# Recognizing an Endonuclease Surface: A Minibinder Case Study

The target is the very short patch repair endonuclease.

Target sequence: MDKISPEARSRNMSKIRGKNTEPEKYIRRLLYHAGFRYRIHYRDLPGKPDVYFSKYRTALFINGCFWHRHLGCRFATTPKSNKEFWESKFARNVERDKAVDEKLLTEGYKVIVIWECTVRQMMRDHDYEKEILAVLIREIRKEPSGHKKHQPVHL

Starting binder sequence: NDEEVAEEVLLYFNERFKELGYSFRVVEYPYELALIQVNEFGVVMAVEGGKIYLAPYDRKGNPTDKSFTIDVKDPEEAVQANIEVDREMKAQ

Folding the sequences together gives this model.
Amino acid sequence: MDKISPEARSRNMSKIRGKNTEPEKYIRRLLYHAGFRYRIHYRDLPGKPDVYFSKYRTALFINGCFWHRHLGCRFATTPKSNKEFWESKFARNVERDKAVDEKLLTEGYKVIVIWECTVRQMMRDHDYEKEILAVLIREIRKEPSGHKKHQPVHL
Amino acid sequence: NDEEVAEEVLLYFNERFKELGYSFRVVEYPYELALIQVNEFGVVMAVEGGKIYLAPYDRKGNPTDKSFTIDVKDPEEAVQANIEVDREMKAQ
């Protein structure tokens, strides 16, 4: 039971990776219907953004609140046991996200992060969906500034 | 190496949790070896340094004071821990 062929192993690993999640598909559908075209899971950029808009040099990350430590979010809890392990792991995740953001911004890309809790609220609340989508559209289309004050946009 | 060991553990979990009818997905890999969520609001797992760390959550989505740290050589112990947590959640 615990031994499988190399070919089956490769197929199984590709299936258990957390790609094309329900929030990802929902956001991509909204953006596609809003007239955007994009690349998904774009591996040629730092951080391998979930969605990349080449026309606008914009990387979109759809972040889980627990693993990426969404500040102030009720889902960004810390396990009560093994705290040294979990806090160290979370700190490494945050440091990596900062490094990815810095590298993208330095190379002239815009960075947008949308948190999964935001996406799930959009899925439940149509007025909220319209509000957030309007912000998202505006931020994607925003022209790169010659007067840079680069910071990721968080939704 | 640690990545190959984590992959073997994750493949083991994929088969066993599928047999049990549990939700299983890997939410962050390969940068952290593995970050795992088995049940919605049930158990968060991580595979690192030859260990499998489990952090059970209650039905309200709050962390509990339970934990399990299991050797990667004994992945069935992690599966059994998930069964125990699931049983406790259903009893609440």

Every structure and every change in binding described here was computed by a structure prediction model; none was measured in the laboratory.

## 1. P30→W, P63→L and T64→W

All three substitutions fell in binder loops. P30 had no stable partner on the target. P63 lay against target T77, P79 and K80, while its neighbor T64 only grazed K80.

The combination brought a large predicted loss, so the parent sequence stayed as it was. W30 now rested on target H68, and L63 touched T77, T78 and P79 but no longer K80. W64 found no lasting contact. Binder D65 gained a salt bridge with K80, while binder Y57 lost its hydrogen bond to T77. That lost bond may have contributed, but the contacts don't show which substitution did the harm.

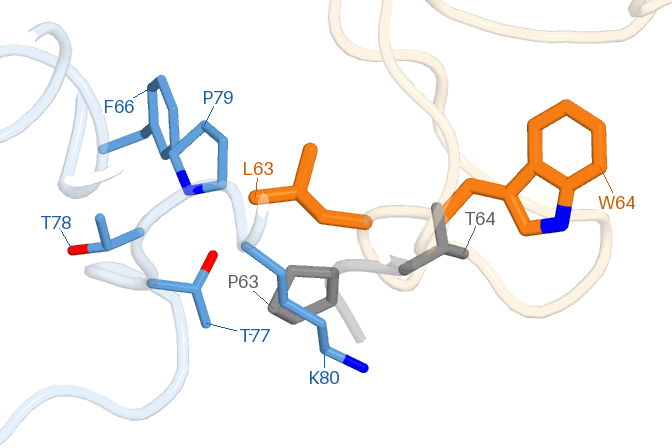
Binder substitutions P63→L and T64→W, with the old side chains in gray, the new ones in orange, and target F66, T77, T78, P79 and K80 in blue. Throughout, dashed lines are the polar contacts of just the one model drawn; some don't hold up in repeat predictions, and the text doesn't count them.

## 2. E8→A, Y29→H and F41→A

E8, on the binder's first helix, made slight contact with target R9. Y29, in a loop, lay against target M13 and R17. F41, on a strand, had no steady contact with the target.

This version ranked lower than the parent sequence, which was kept. A8 touched target M1, and A41 remained without a partner. H29 kept only a marginal contact with R17 and lost M13, even as binder E7 formed a new salt bridge with R17. A plausible reason is that histidine, smaller than tyrosine, covered less of the target here.

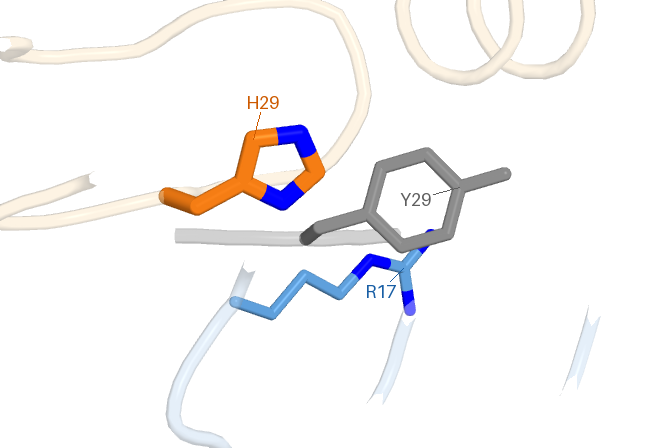
Binder Y29→H, with the old binder laid onto the new pose and target R17 shown.

## 3. L11→A and E28→M

L11, on the first helix, sat against target R9, N12 and M13. E28, on the first strand, lightly touched target W67 and H68.

The pair produced a predicted loss, and the parent sequence was retained. M28 gained firmer contact with target G64 and W67, and binder E7 formed a salt bridge with R17. A11, however, made only light contact with M13 and I16, and binder Y29 came away from M13. Alanine offers far less nonpolar surface than leucine, which probably weakened the helix's hold, though the two substitutions were not separated.

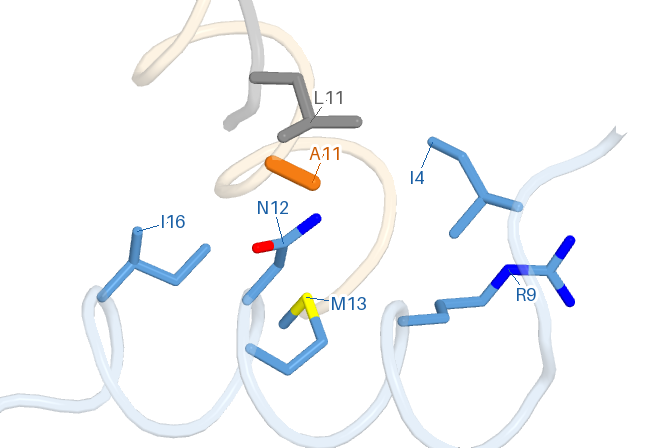
Binder L11→A beside target I4, R9, N12, M13 and I16.

## 4. Y29→Q and L35→H

Y29 again started against target M13 and R17. L35, on the second strand, lay on target W67.

Together the substitutions caused a large predicted loss; the parent sequence did not change. Q29 had only a faint contact with R17, whereas H35 still rested on W67. Binder E7 again gained a salt bridge with R17, which evidently did not compensate. Both substitutions exchanged largely nonpolar surface for more polar groups, a likely but unproven source of the loss.

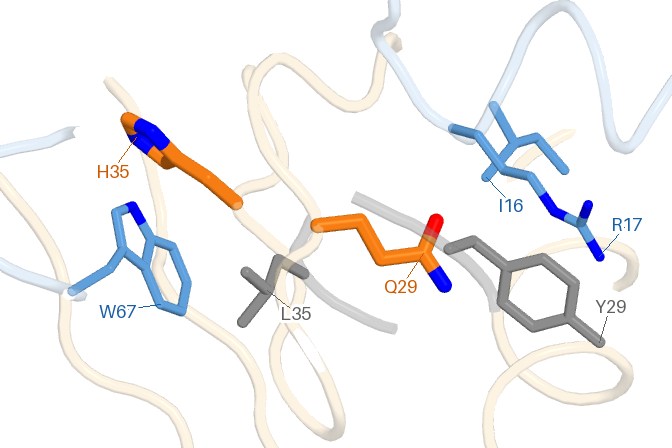
Binder Y29→Q and L35→H, with the old binder laid onto the new pose and target I16, R17 and W67 shown.

## 5. E4→Q, A55→Y and T64→Y

E4, on the first helix, came near target R9 without firm contact. A55, on the fourth strand, fitted against target P79 and W86. T64, in a loop, grazed target K80.

The predicted loss was large, and the parent sequence was carried on. The model did not settle on a trustworthy placement for this variant, so its new contacts cannot be read. Tyrosine is much bulkier than alanine and may have crowded the surface at position 55, but that remains a guess.

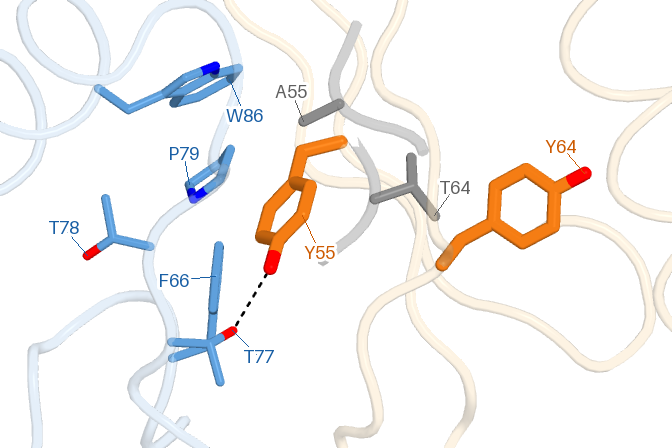
Binder A55→Y and T64→Y near target F66, T77, T78, P79 and W86.

## 6. E32→T, L35→Y and P63→Y

E32, in a loop, formed salt bridges with target K89, R92 and R96. L35 lay on target W67, and P63 on T77, P79 and K80.

The triple variant ranked lower, leaving the parent sequence in place. Y35 stayed on W67, and Y63 reached F66, T77, T78 and P79. New contacts also arose elsewhere: binder E4 with R9, Y31 with N93, and L33 with F90. But T32 only skimmed K89, R92 and N93, and hydrogen bonds from binder Y57 to T77 and from the backbone of D65 to S81 disappeared. Removing a negative charge from a basic patch probably contributed.

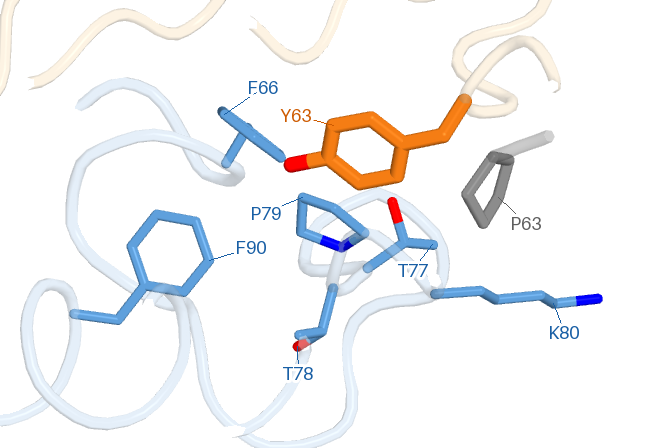
Binder P63→Y with target F66, T77, T78, P79, K80 and F90.

## 7. A34→W, E48→Y and P63→L

A34, on the second strand, had no steady side-chain contact with the target. E48, on the third strand, lay against target F85 and paired with K89 in a salt bridge. P63 was in its usual place against T77, P79 and K80.

This combination suffered a large predicted loss, and the parent sequence remained. The model gave no reliable placement, so the fate of each contact is unknown. Losing the negative charge opposite K89 is one possible factor; the added bulk at position 34 is another that cannot be ruled out.

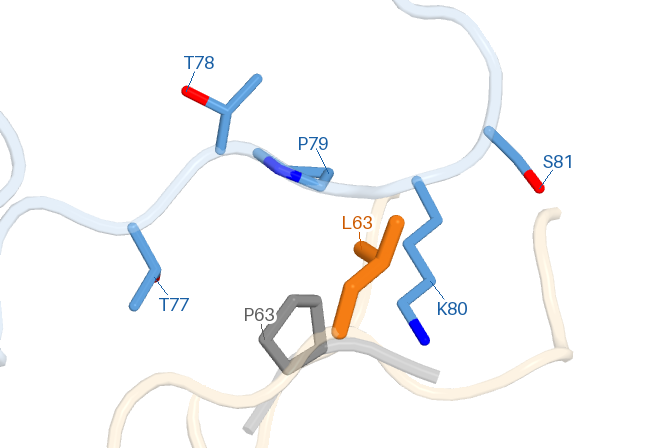
Binder P63→L, with the variant laid onto the earlier design's pose and target T77, T78, P79, K80 and S81 shown.

## 8. Y29→P and Y31→G

Both tyrosines sat in the loop following the first strand. Y29 covered target M13 and R17, and Y31 lay against target R96.

The variant showed a predicted loss, and the parent sequence was kept. P29 made slight contact with target W67, and G31 had no stable partner. Binder E32 lost its salt bridge with R96, although binder L35 gained contact with F66 and Y57 with P79. Glycine has no side chain with which to cover R96, so lost surface is a reasonable explanation.

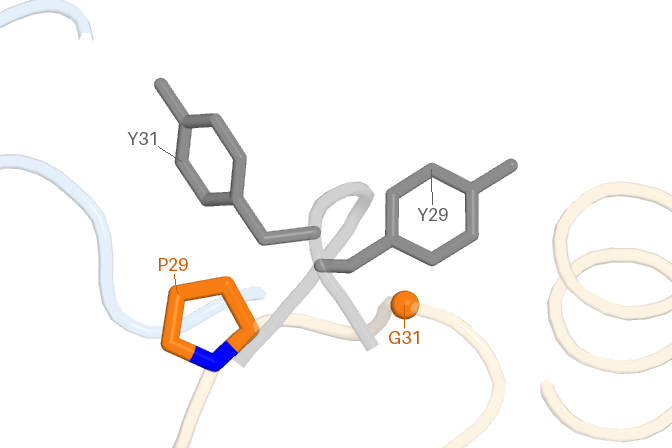
Binder Y29→P and Y31→G, with the old binder laid onto the new pose and no target residue close enough to be drawn.

## 9. Y12→F, E15→M and F68→R

Y12 and E15 lay on the first helix and F68 on the fifth strand. None had a steady contact with the target.

The variant ranked level with the parent sequence, which was not replaced. F12 and M15 still had no partner, and R68 only brushed target N82. Elsewhere, binder E7 and R25 formed salt bridges with target R17 and E116, and binder S67 met S81, while the backbone hydrogen bond from D65 to S81 was lost. Substitutions away from the contact surface would be expected to matter little.

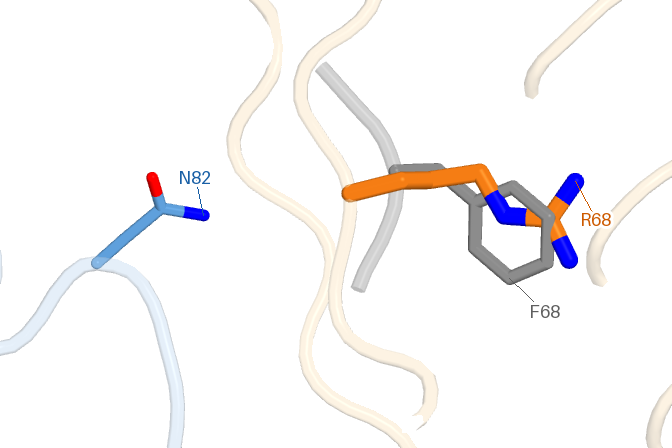
Binder F68→R beside target N82.

## 10. V44→I, N82→F and D86→Y

V44, on the third strand, pressed against target F66, W67 and W86. N82 and D86, on the binder's second helix, did not contact the target.

There was no real predicted change, and the parent sequence stood. I44 kept all three aromatic partners and added P79; F82 and Y86 remained unpartnered. Binder Y57 gained contact with F66, while A55 lost P79. The backbone hydrogen bond to S81 passed from D65 to K66. Valine and isoleucine are both nonpolar and similar in size, which fits the even result.

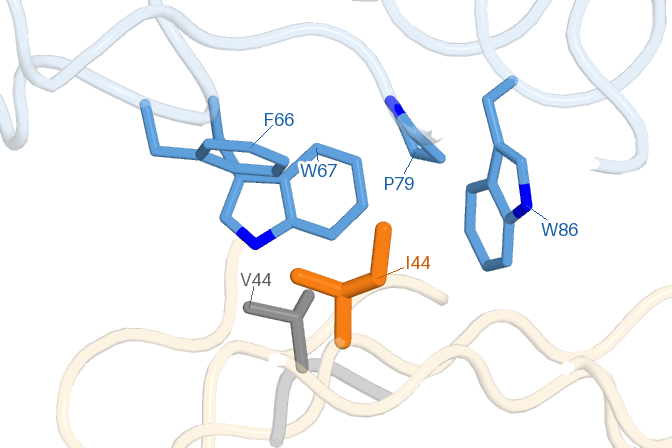
Binder V44→I among target F66, W67, P79 and W86.

## 11. E32→R and A46→Q

E32 held its salt bridges with target K89, R92 and R96. A46, on the third strand, lay against target F85 and W86.

The predicted loss was large, so the parent sequence went forward unchanged. Q46 still touched F85 and W86, and binder E28 and L33 gained contacts with W67, W86 and F90 between them. R32, by contrast, sat close to target R92, with the same charge. Repulsion in place of attraction is the likeliest reason, although the part played by Q46 is unresolved.

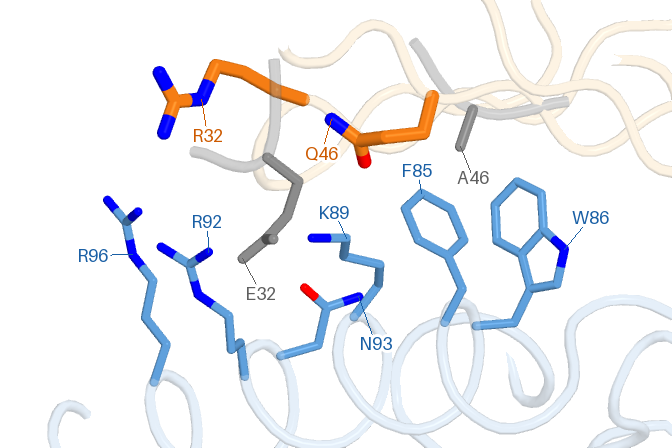
Binder A46→Q and E32→R near target F85, W86, K89, R92, N93 and R96.

## 12. E32→Q, V44→E and S67→G

E32 and V44 began with the contacts already described: the basic patch for one, target F66, W67 and W86 for the other. S67, in a loop, lightly touched target S81 and N82.

This variant ranked far lower, and the parent sequence was retained. Q32 kept only a weak contact with K89. E44 stayed on F66 and W67 but left W86, while G67 changed little. Binder E4 gained a salt bridge with R9, but hydrogen bonds to T77 and S81 were lost. A charged side chain is poorly suited to an aromatic surface, and losing the charge at position 32 may have added to the cost.

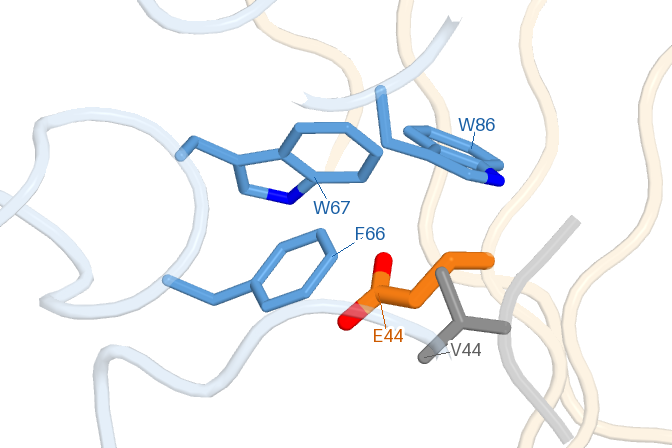
Binder V44→E facing target F66, W67 and W86.

## 13. E7→A, Y12→E and E19→K

All three substitutions were on the first helix. E7 formed a salt bridge with target R9 and rested on M13; Y12 and E19 had no steady target contact.

The result was a predicted loss, and the parent sequence persisted. A7 stayed on M13 but could no longer pair with R9, while E12 and K19 remained without partners. The whole pose shifted: binder L10 reached I16, but N14 left I16, Y29 left M13 and V44 left W67. Loss of the negative charge at position 7 may have helped loosen this end.

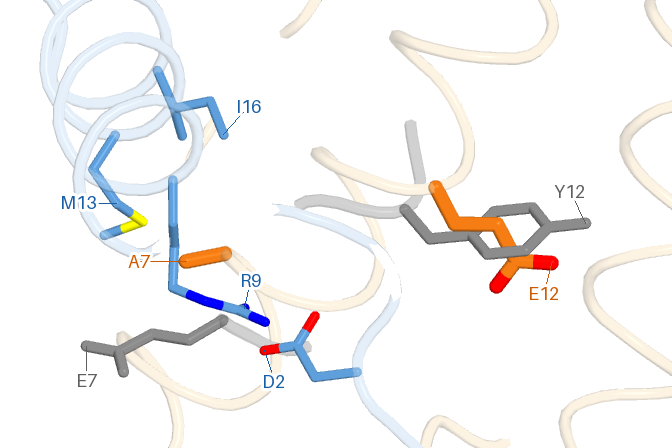
Binder E7→A and Y12→E, with target D2, R9, M13 and I16.

## 14. L33→N and E48→H

L33, on the second strand, had no steady contact with the target. E48 lay against target F85 and formed a salt bridge with K89.

The pair gave a predicted gain and became the new parent sequence. N33 rested on target W67 and hydrogen-bonded to N93. H48 kept F85 but gave up the salt bridge. Binder E28 also settled against G64 and F66, its side chain hydrogen-bonding to the backbone of F66. Asparagine can form hydrogen bonds that leucine's side chain cannot, a likely part of the gain, though the effect of H48 was not isolated.

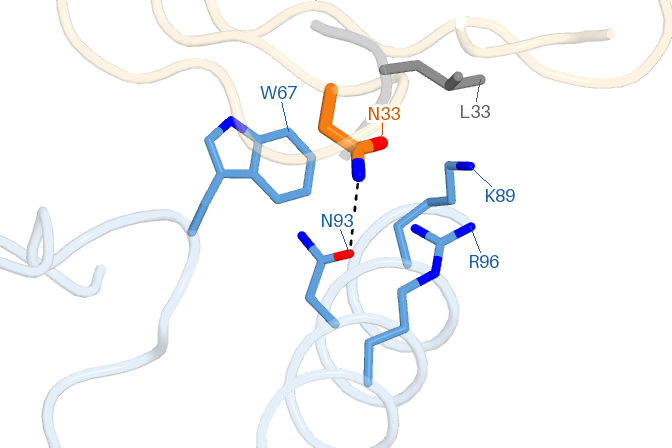
Binder L33→N, with the old binder laid onto the new pose and target W67, K89, N93 and R96 shown.

## 15. E7→D, Y29→R and M45→F

In the new parent sequence, E7 touched target M13, and Y29 lay against I16 and R17. M45, on the third strand, had marginal contact with target W67 and W86.

This variant ranked higher and replaced the parent sequence. D7 rested on M13 and I16 and formed a salt bridge with R17. The side chain of R29 hydrogen-bonded to the backbone of I16 while still covering R17; F45 changed little. Binder N14 moved from I16 to K15, gaining a hydrogen bond, and the backbone of F24 also bonded to K15. The hydrogen bond between binder S67 and target N82 was lost. The opposite charges of D7 and R17 offer a plausible reason, but the three substitutions were never tested apart.

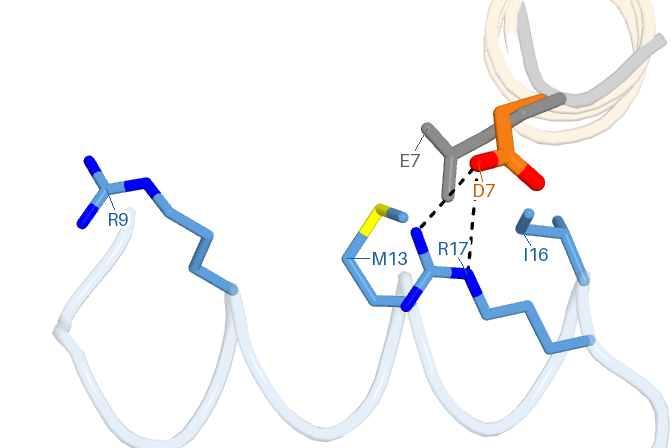
Binder E7→D with target R9, M13, I16 and R17.

## The final sequence

The version from step 15 was the best overall, with a large predicted gain over the starting sequence. It carries L33→N, E48→H, E7→D, Y29→R and M45→F.

Final binder sequence: NDEEVADEVLLYFNERFKELGYSFRVVERPYENALIQVNEFGVVFAVHGGKIYLAPYDRKGNPTDKSFTIDVKDPEEAVQANIEVDREMKAQ

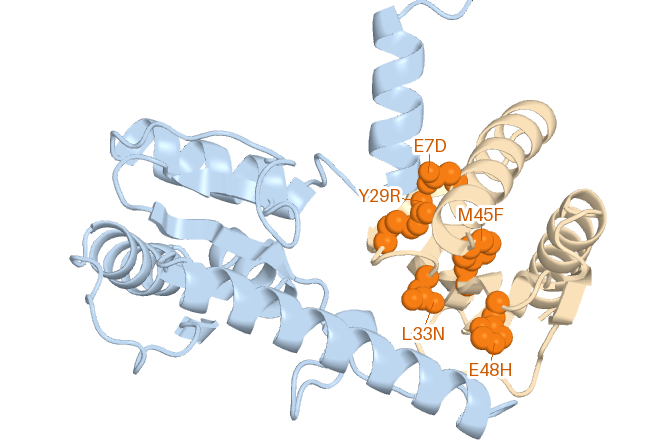
The whole final complex, with the target in pale blue, the binder in pale orange, and the side chains that differ from the start as orange spheres.

## What this target wants from a binder

The predictions favor a binder that matches several distinct surfaces at once. Against target M13, I16 and R17, they favor nonpolar side chains at L10, L11 and V26, with an acid at position 7. Shortening L11 or removing the acid coincided with losses, always alongside other changes. Position 29 accepted arginine within a winning combination, while histidine, glutamine and proline appeared only in losing ones.

The target's aromatic surface, formed by F66, W67, F85 and W86, suits nonpolar residues at V44, A46, Y53 and A55. Isoleucine was tolerated at 44; glutamate there, and tyrosine at 55, belonged to variants with large losses. L35 is best left alone on present evidence, while asparagine at 33 adds polar contacts nearby.

Basic K89 and R96 call for a negative charge at E32: threonine, glutamine and arginine all accompanied losses. At position 48 the charge seems dispensable, since histidine appeared in a gain.

Along the loop containing T77, P79, K80 and S81, the predictions favor keeping Y57, P63 and D65. Leucine and tyrosine at 63 appeared only in losing combinations, as did bulky aromatics at 64. Above all, avoid positive charge facing the basic patch, charge against the aromatic surface, and the loss of nonpolar cover on the first helix.